Scientist: The target is a ribbon-helix-helix (RHH) domain-containing protein from an unclassified Symploca.

Target sequence: MPRKKTDRLNITIDQTLKRQFDAICALKGLKMSETTQMIIRQWVEENAPPGLLGETEKQKPPSPEKKKGGKE

Starting minibinder sequence: MRALIRSSKRNFRRIARENPGASPDELVMAGQFNRTIAVVLLRILGDEEGAREARREFAEVIREVVEERRRRNQ

The two are predicted to dock like this:
């Protein structure tokens, strides 16, 4: 049985930056989730080797699946 | 200096402080991620000059944070 191809991400972000992000998404009619994925994609394409530990340590908390239960 | 660049840099510095065990390489990756946030948002706003400024600002702050971490690791 294949796993879902998507995972959840739970991050902590500077309060002002979050508000700016929300406002810009609303202004441009963009969904926050899709805009977040675009940012992650661009960063991965620019910088991340396959062995990156870091999304969780740089901007993002541990994988949402870990937070949700990790036991799976 | 643009408010987006400022808040994104603040977010990077917070991550560095909250992760004292992170290596210099991990901090470079975190800084680059916060740079990408600022750059993408500025481009969405149509502010290409701001996006270029964000890249310059982050080159400096990443170097600063990484150098501090290297000193700490001795």
């Amino acid at each position: 049985m294949p796993r879902k191809k998507t995972d959840r991400l739970n991050i902590t972000i500077d309060q002002t930056l979050k508000r700016q992000f929300d406002a810009i998404c609303a202004l441009k009619g963009l969904k926050m989730s899709e805009t977040t994925q675009m940012i992650i994609r661009q960063w991965v394409e620019e910088n991340a080797p396959p062995g990156l530990l870091g999304e969780t340590e740089k901007q993002k908390p541990p994988s949402p699946e870990k937070k949700k239960g990790g036991k799976e | 200096m643009r408010a987006l660049i400022r808040s994104s840099k603040r977010n990077f510095r917070r991550i560095a402080r909250e992760n004292p065990g992170a290596s210099p390489d991990e901090l470079v990756m975190a800084g680059q991620f916060n740079r990408t946030i600022a750059v993408v948002l500025l481009r969405i706003l149509g502010d290409e000059e701001g996006a270029r400024e964000a890249r310059r600002e982050f080159a400096e702050v990443i170097r600063e944070v990484v150098e501090e971490r290297r000193r700490r690791n001795q």

Colleague: All structures and binding outcomes here are predicted by a model, not measured.

Scientist: What does F33Y do in the binder's second helix?

Colleague: It is predicted to be very harmful. F33 lies against the target's I39, I40 and W43, and with tyrosine the model finds no reliable bound arrangement. The only addition is a hydroxyl, so a plausible inference is that this hydrophobic patch cannot accommodate a polar group at the ring's tip.

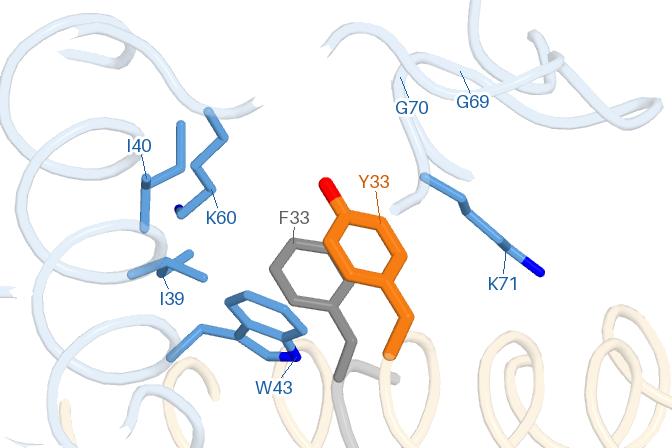
F33Y, with the old side chain in gray, the new one in orange and target residues, including I39, I40 and W43, in blue. Each close-up shows one of several predicted models, with close polar atoms joined by dashes; some don't hold up in repeat predictions, and the text doesn't count them.

Scientist: How about S8A, in the first helix?

Colleague: That change is predicted to be harmless. Serine only grazes the target's L17, whereas alanine rests against it. The binder also shifts, and its R55 loses a salt bridge to the target's E46. With no net gain, the starting design stays.

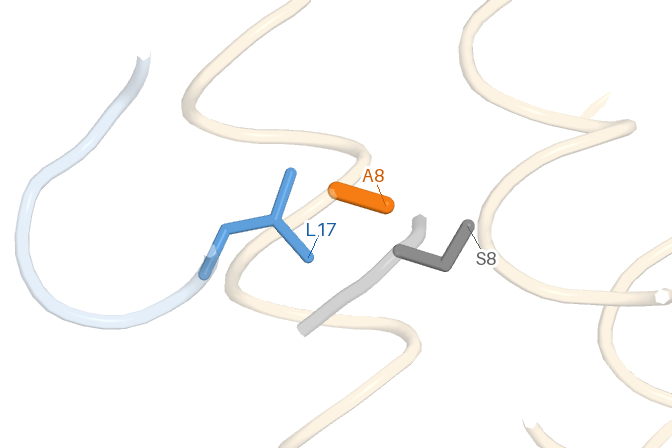
S8A beside the target's L17.

Scientist: And S7R, one position earlier?

Colleague: By the model, this mutant is far less likely to bind. S7 nestles against the target's T16 and L17 and hydrogen bonds to its Q20. With arginine, no convincing complex forms, probably because such a long side chain cannot fit where a small hydroxyl does.

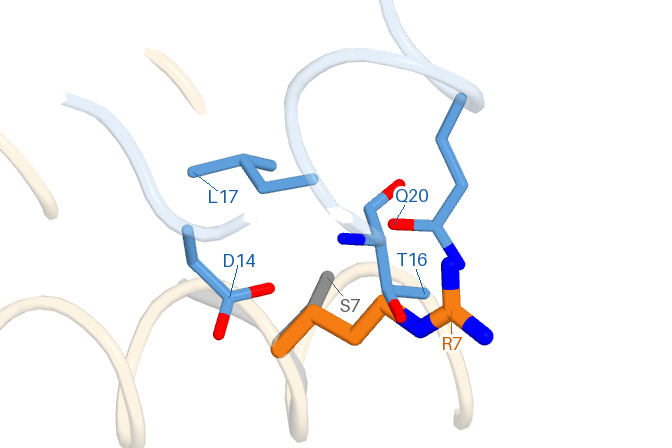
S7R laid onto the earlier design's pose, with target residues D14, T16, L17 and Q20.

Scientist: What happens with L41W in the second helix?

Colleague: Predicted binding is much weaker. L41 meets the target's F21 and I24, while the tryptophan mutant cannot be placed with confidence. Both side chains are hydrophobic, which suggests that the trouble is the size and shape of the rigid double ring.

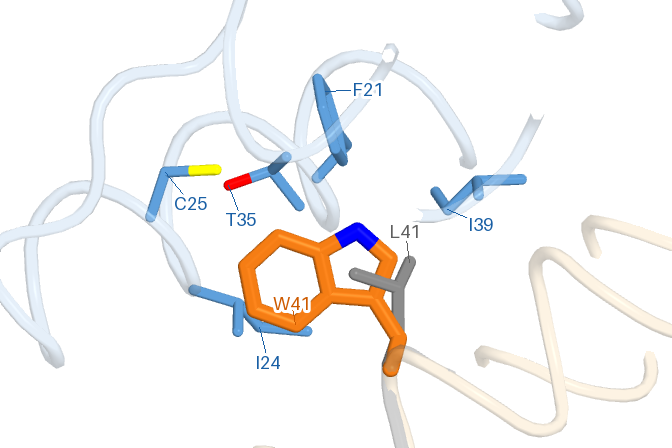
L41W laid onto the earlier design's pose, among target residues F21, I24, C25, T35 and I39.

Scientist: Back in the first helix, how does N11Q fare?

Colleague: It is predicted to bind more weakly. N11 touches the target's I13, D14 and L17 and hydrogen bonds to the backbone of D14. Glutamine keeps that bond but no longer fits closely against D14, and the binder's R14 loses its hydrogen bond to the backbone of the target's T12. The longer side chain may disturb the fit along this target loop.

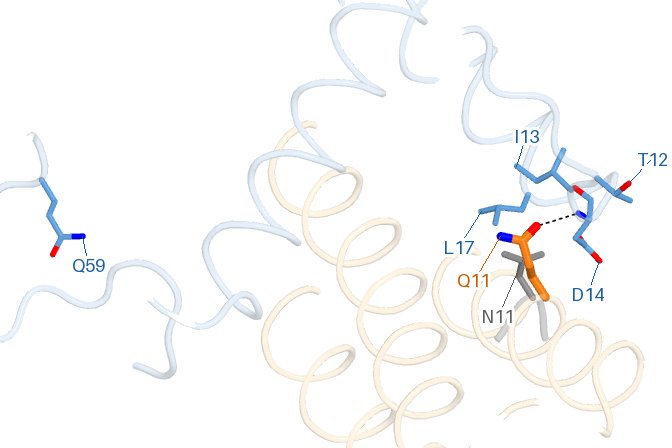
N11Q near target residues T12, I13, D14 and L17.

Scientist: What about I44F in the second helix?

Colleague: The model makes it less likely to bind. I44 contacts the target's K28 and L30. Phenylalanine also reaches the target's I24, T35 and M38, and its backbone hydrogen bonds to K28. However, the binder moves and its R55 loses the salt bridge to the target's E46. Making room for the ring may cost more than the added contacts return.

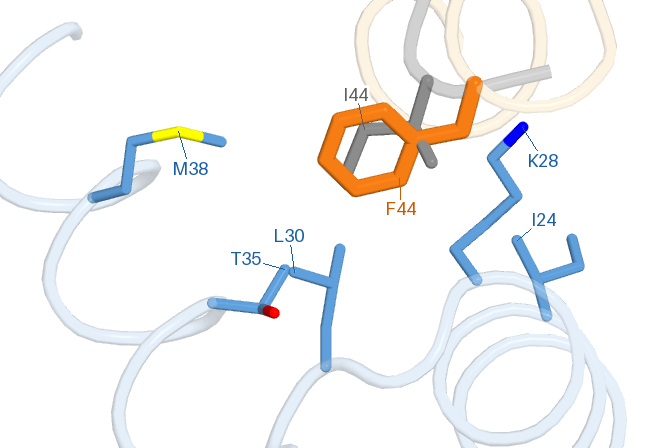
I44F with target residues I24, K28, L30, T35 and M38.

Scientist: What does A51V do in the third helix?

Colleague: This mutant is predicted to bind more tightly and becomes the best design so far. Neither alanine nor valine makes lasting contact with the target, so direct contacts do not explain the gain. The binder does settle differently, perhaps because valine alters how its own helices fit together.

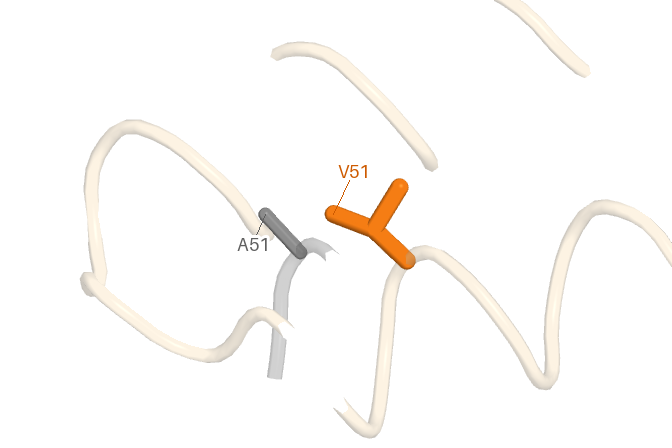
A51V, with no target residue close enough to draw.

Scientist: With A51V carried forward, what does N11I do?

Colleague: It makes binding far less likely, by the model. Asparagine hydrogen bonds to the backbone of the target's D14 and lies against D14 and L17, but isoleucine yields no dependable complex. Its side chain cannot make that bond. Taken with N11Q, this suggests that both a polar amide and its reach matter here.

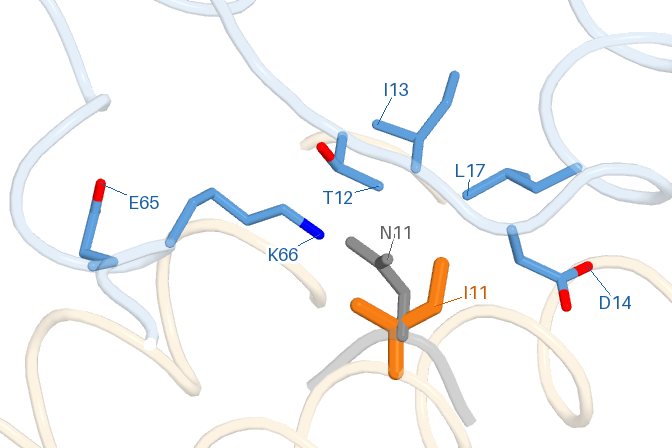
N11I with target residues including T12, I13, D14 and L17.

Scientist: And E60R in the binder's third helix?

Colleague: Predicted binding is about the same, and the change is not kept. Neither side chain engages the target consistently, which may be why even a reversal of charge is tolerated.

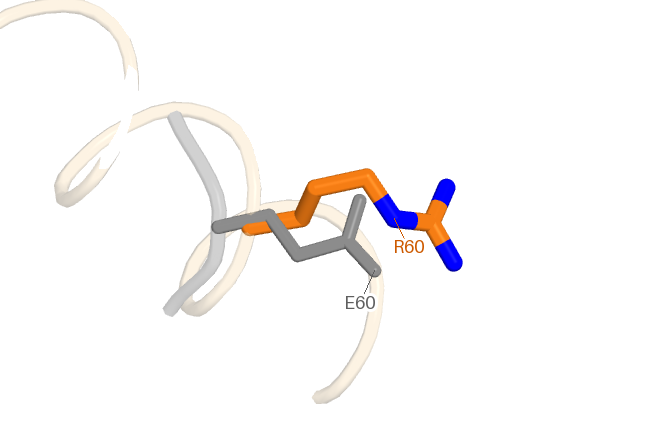
E60R, with no target residue near enough to show.

Scientist: How does S8A behave now that V51 is present?

Colleague: Again it is predicted to be harmless. Alanine turns a glancing contact with the target's L17 into a firmer one, while the binder's S7 stops resting against the target's T16. The two effects may offset each other, and serine stays.

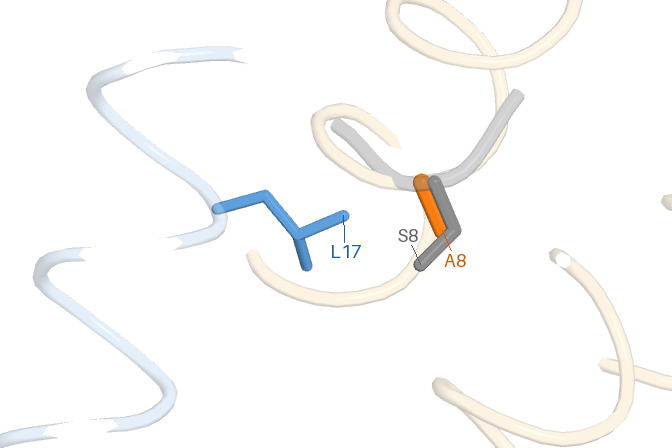
S8A in the A51V design, next to the target's L17.

Scientist: What comes of M29V in the second helix?

Colleague: That is predicted to be harmful. M29 lies against the target's W43, and its backbone hydrogen bonds to that residue. Valine still touches W43, but the bond is gone. A short, branched side chain may suit the broad tryptophan ring less well than flexible methionine does.

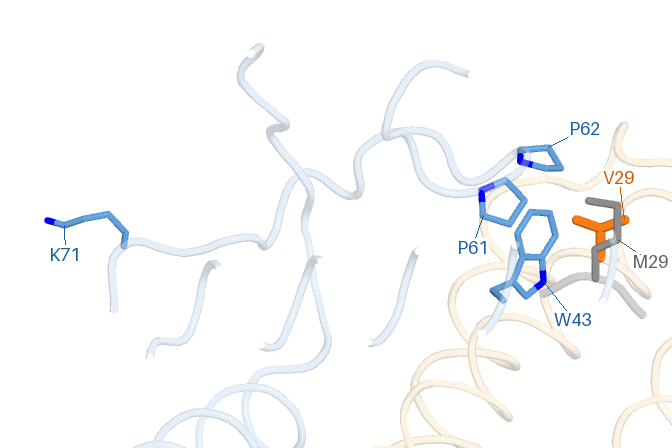
M29V with target residues W43, P61, P62 and K71.

Scientist: And M29K at the same position?

Colleague: It too is predicted to bind more weakly than the best design so far. Lysine keeps both the contact and the backbone hydrogen bond with the target's W43, although the binder shifts. That bond is therefore not enough. Both mutants fit the inference that this site prefers a side chain that is long as well as nonpolar.

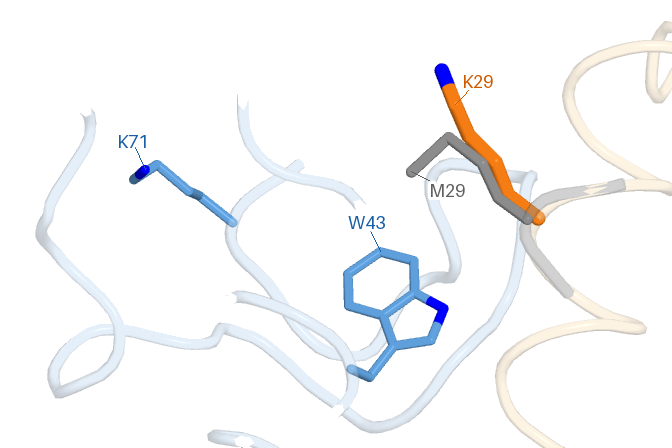
M29K with the target's W43 and K71.

Scientist: What does E18N do in the first helix?

Colleague: By the model, binding is about as likely as before. The binder's placement changes, but neither glutamate nor asparagine has a stable partner on the target. The change is left out.

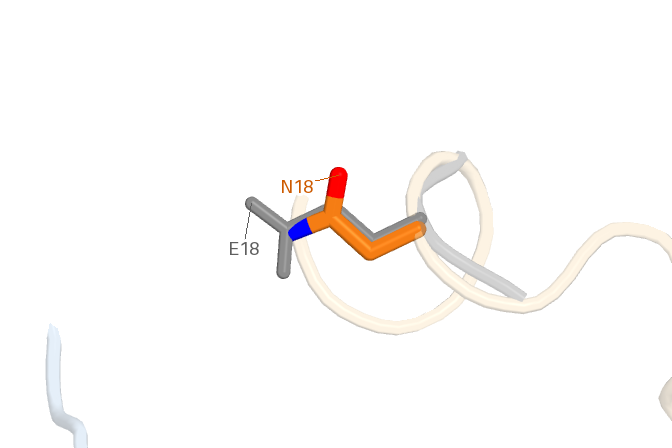
E18N, with the old binder laid onto the new pose and no target residue close enough to draw.

Scientist: How about R35K in the second helix?

Colleague: It is predicted to be helpful, making R35K/A51V the best design so far. R35 forms a salt bridge with the target's E46 in the starting design, but only brushes it once V51 is present. Lysine restores the bridge. Since both side chains are positive, the shorter lysine may simply place its charge better in this arrangement.

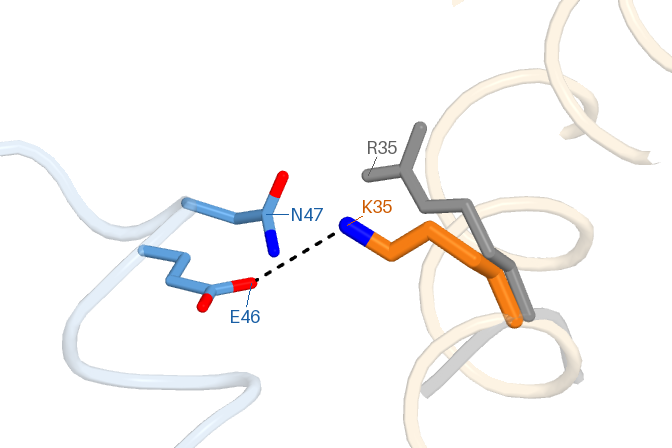
R35K near the target's E46 and N47.

Scientist: Building on R35K/A51V, what does S8E do?

Colleague: This mutant is predicted to bind far more weakly. Serine lightly touches the target's L17, and with glutamate the model cannot settle on a complex. Given that alanine is tolerated, the likely problem is a larger, charged group beside that leucine.

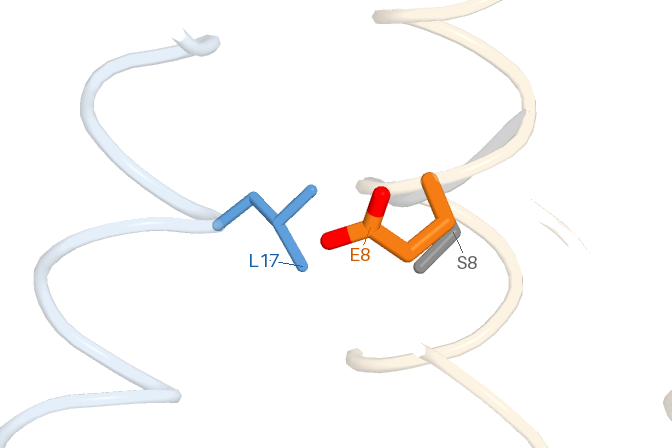
S8E laid onto the earlier design's pose, beside the target's L17.

Scientist: What is the outcome for S7K?

Colleague: It is predicted to be severely harmful. Serine fits against the target's T16 and L17 and hydrogen bonds to its Q20, whereas lysine leaves no trustworthy placement. As with arginine, a long, positive side chain seems unsuited to a spot where the two helices come close.

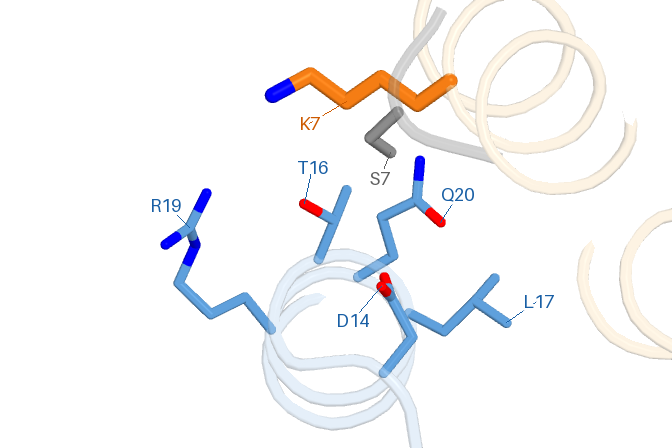
S7K among target residues D14, T16, L17, R19 and Q20.

Scientist: And N19I, in the loop after the binder's first helix?

Colleague: The prediction is essentially unchanged. Asparagine has no persistent target contact, and isoleucine only skims the target's E65 and K68. Those charged residues probably offer little to a hydrophobic side chain, and N19 stays.

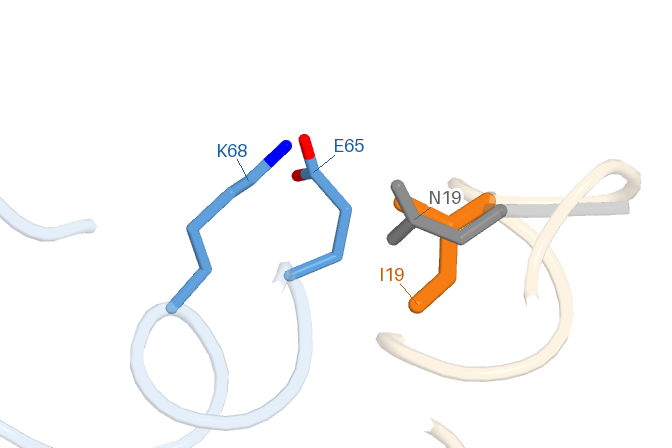
N19I near the target's E65 and K68.

Scientist: What does E26G do in the second helix?

Colleague: It is predicted to be harmless, and is not carried forward. Glutamate makes no regular contact with the target, while glycine just reaches the target's K71. The binder shifts and its V40 loses contact with the target's M38, apparently at little cost.

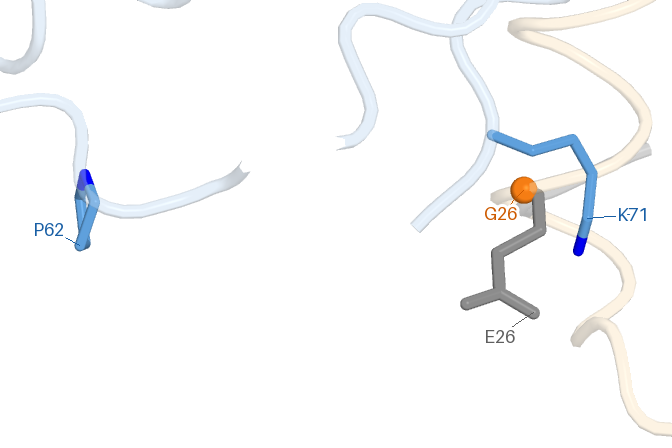
E26G with target residues P62 and K71.

Scientist: Which design is best overall?

Colleague: R35K/A51V, which by the model is far more likely to bind than the starting design and has a confidently predicted interface.

Its sequence is: MRALIRSSKRNFRRIARENPGASPDELVMAGQFNKTIAVVLLRILGDEEGVREARREFAEVIREVVEERRRRNQ

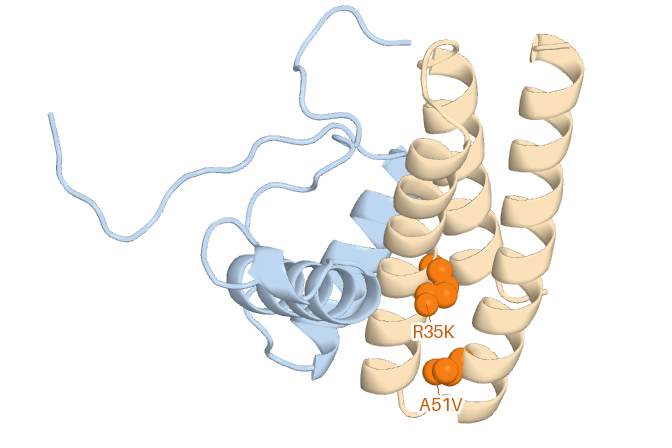
The whole final complex, with the target in pale blue, the binder in pale orange and the side chains changed by R35K/A51V as orange spheres.

Scientist: So what does this target want from a binder?

Colleague: The predictions favor a closely fitted, largely hydrophobic face on the binder's second helix. Long, nonpolar M29 meets the target's W43, and the plain aromatic ring of F33 covers the target's I39, I40 and W43. The binder's T36, I37 and V40 gather around the target's I39. Further along, medium-sized aliphatic side chains are favored, with L41 against the target's F21 and I24, and I44 against its K28 and L30. At the edge, lysine at binder position 35 pairs with the target's E46, at least when valine occupies binder position 51, away from the interface.

On the first helix, the predictions favor compact side chains: serine at 7 to hydrogen bond with the target's Q20, serine or alanine at 8 beside its L17, and asparagine at 11 for the backbone of its D14. The binder's R10 adds a salt bridge to that aspartate and R14 bonds to the backbone of the target's T12, though neither arginine is tested by a change of its own.

The changes to avoid, by the model, are long, charged residues at binder positions 7 and 8, a longer or nonpolar residue at 11, a short branched or charged one at 29, a ring hydroxyl at 33, and bulky aromatics at 41 and 44.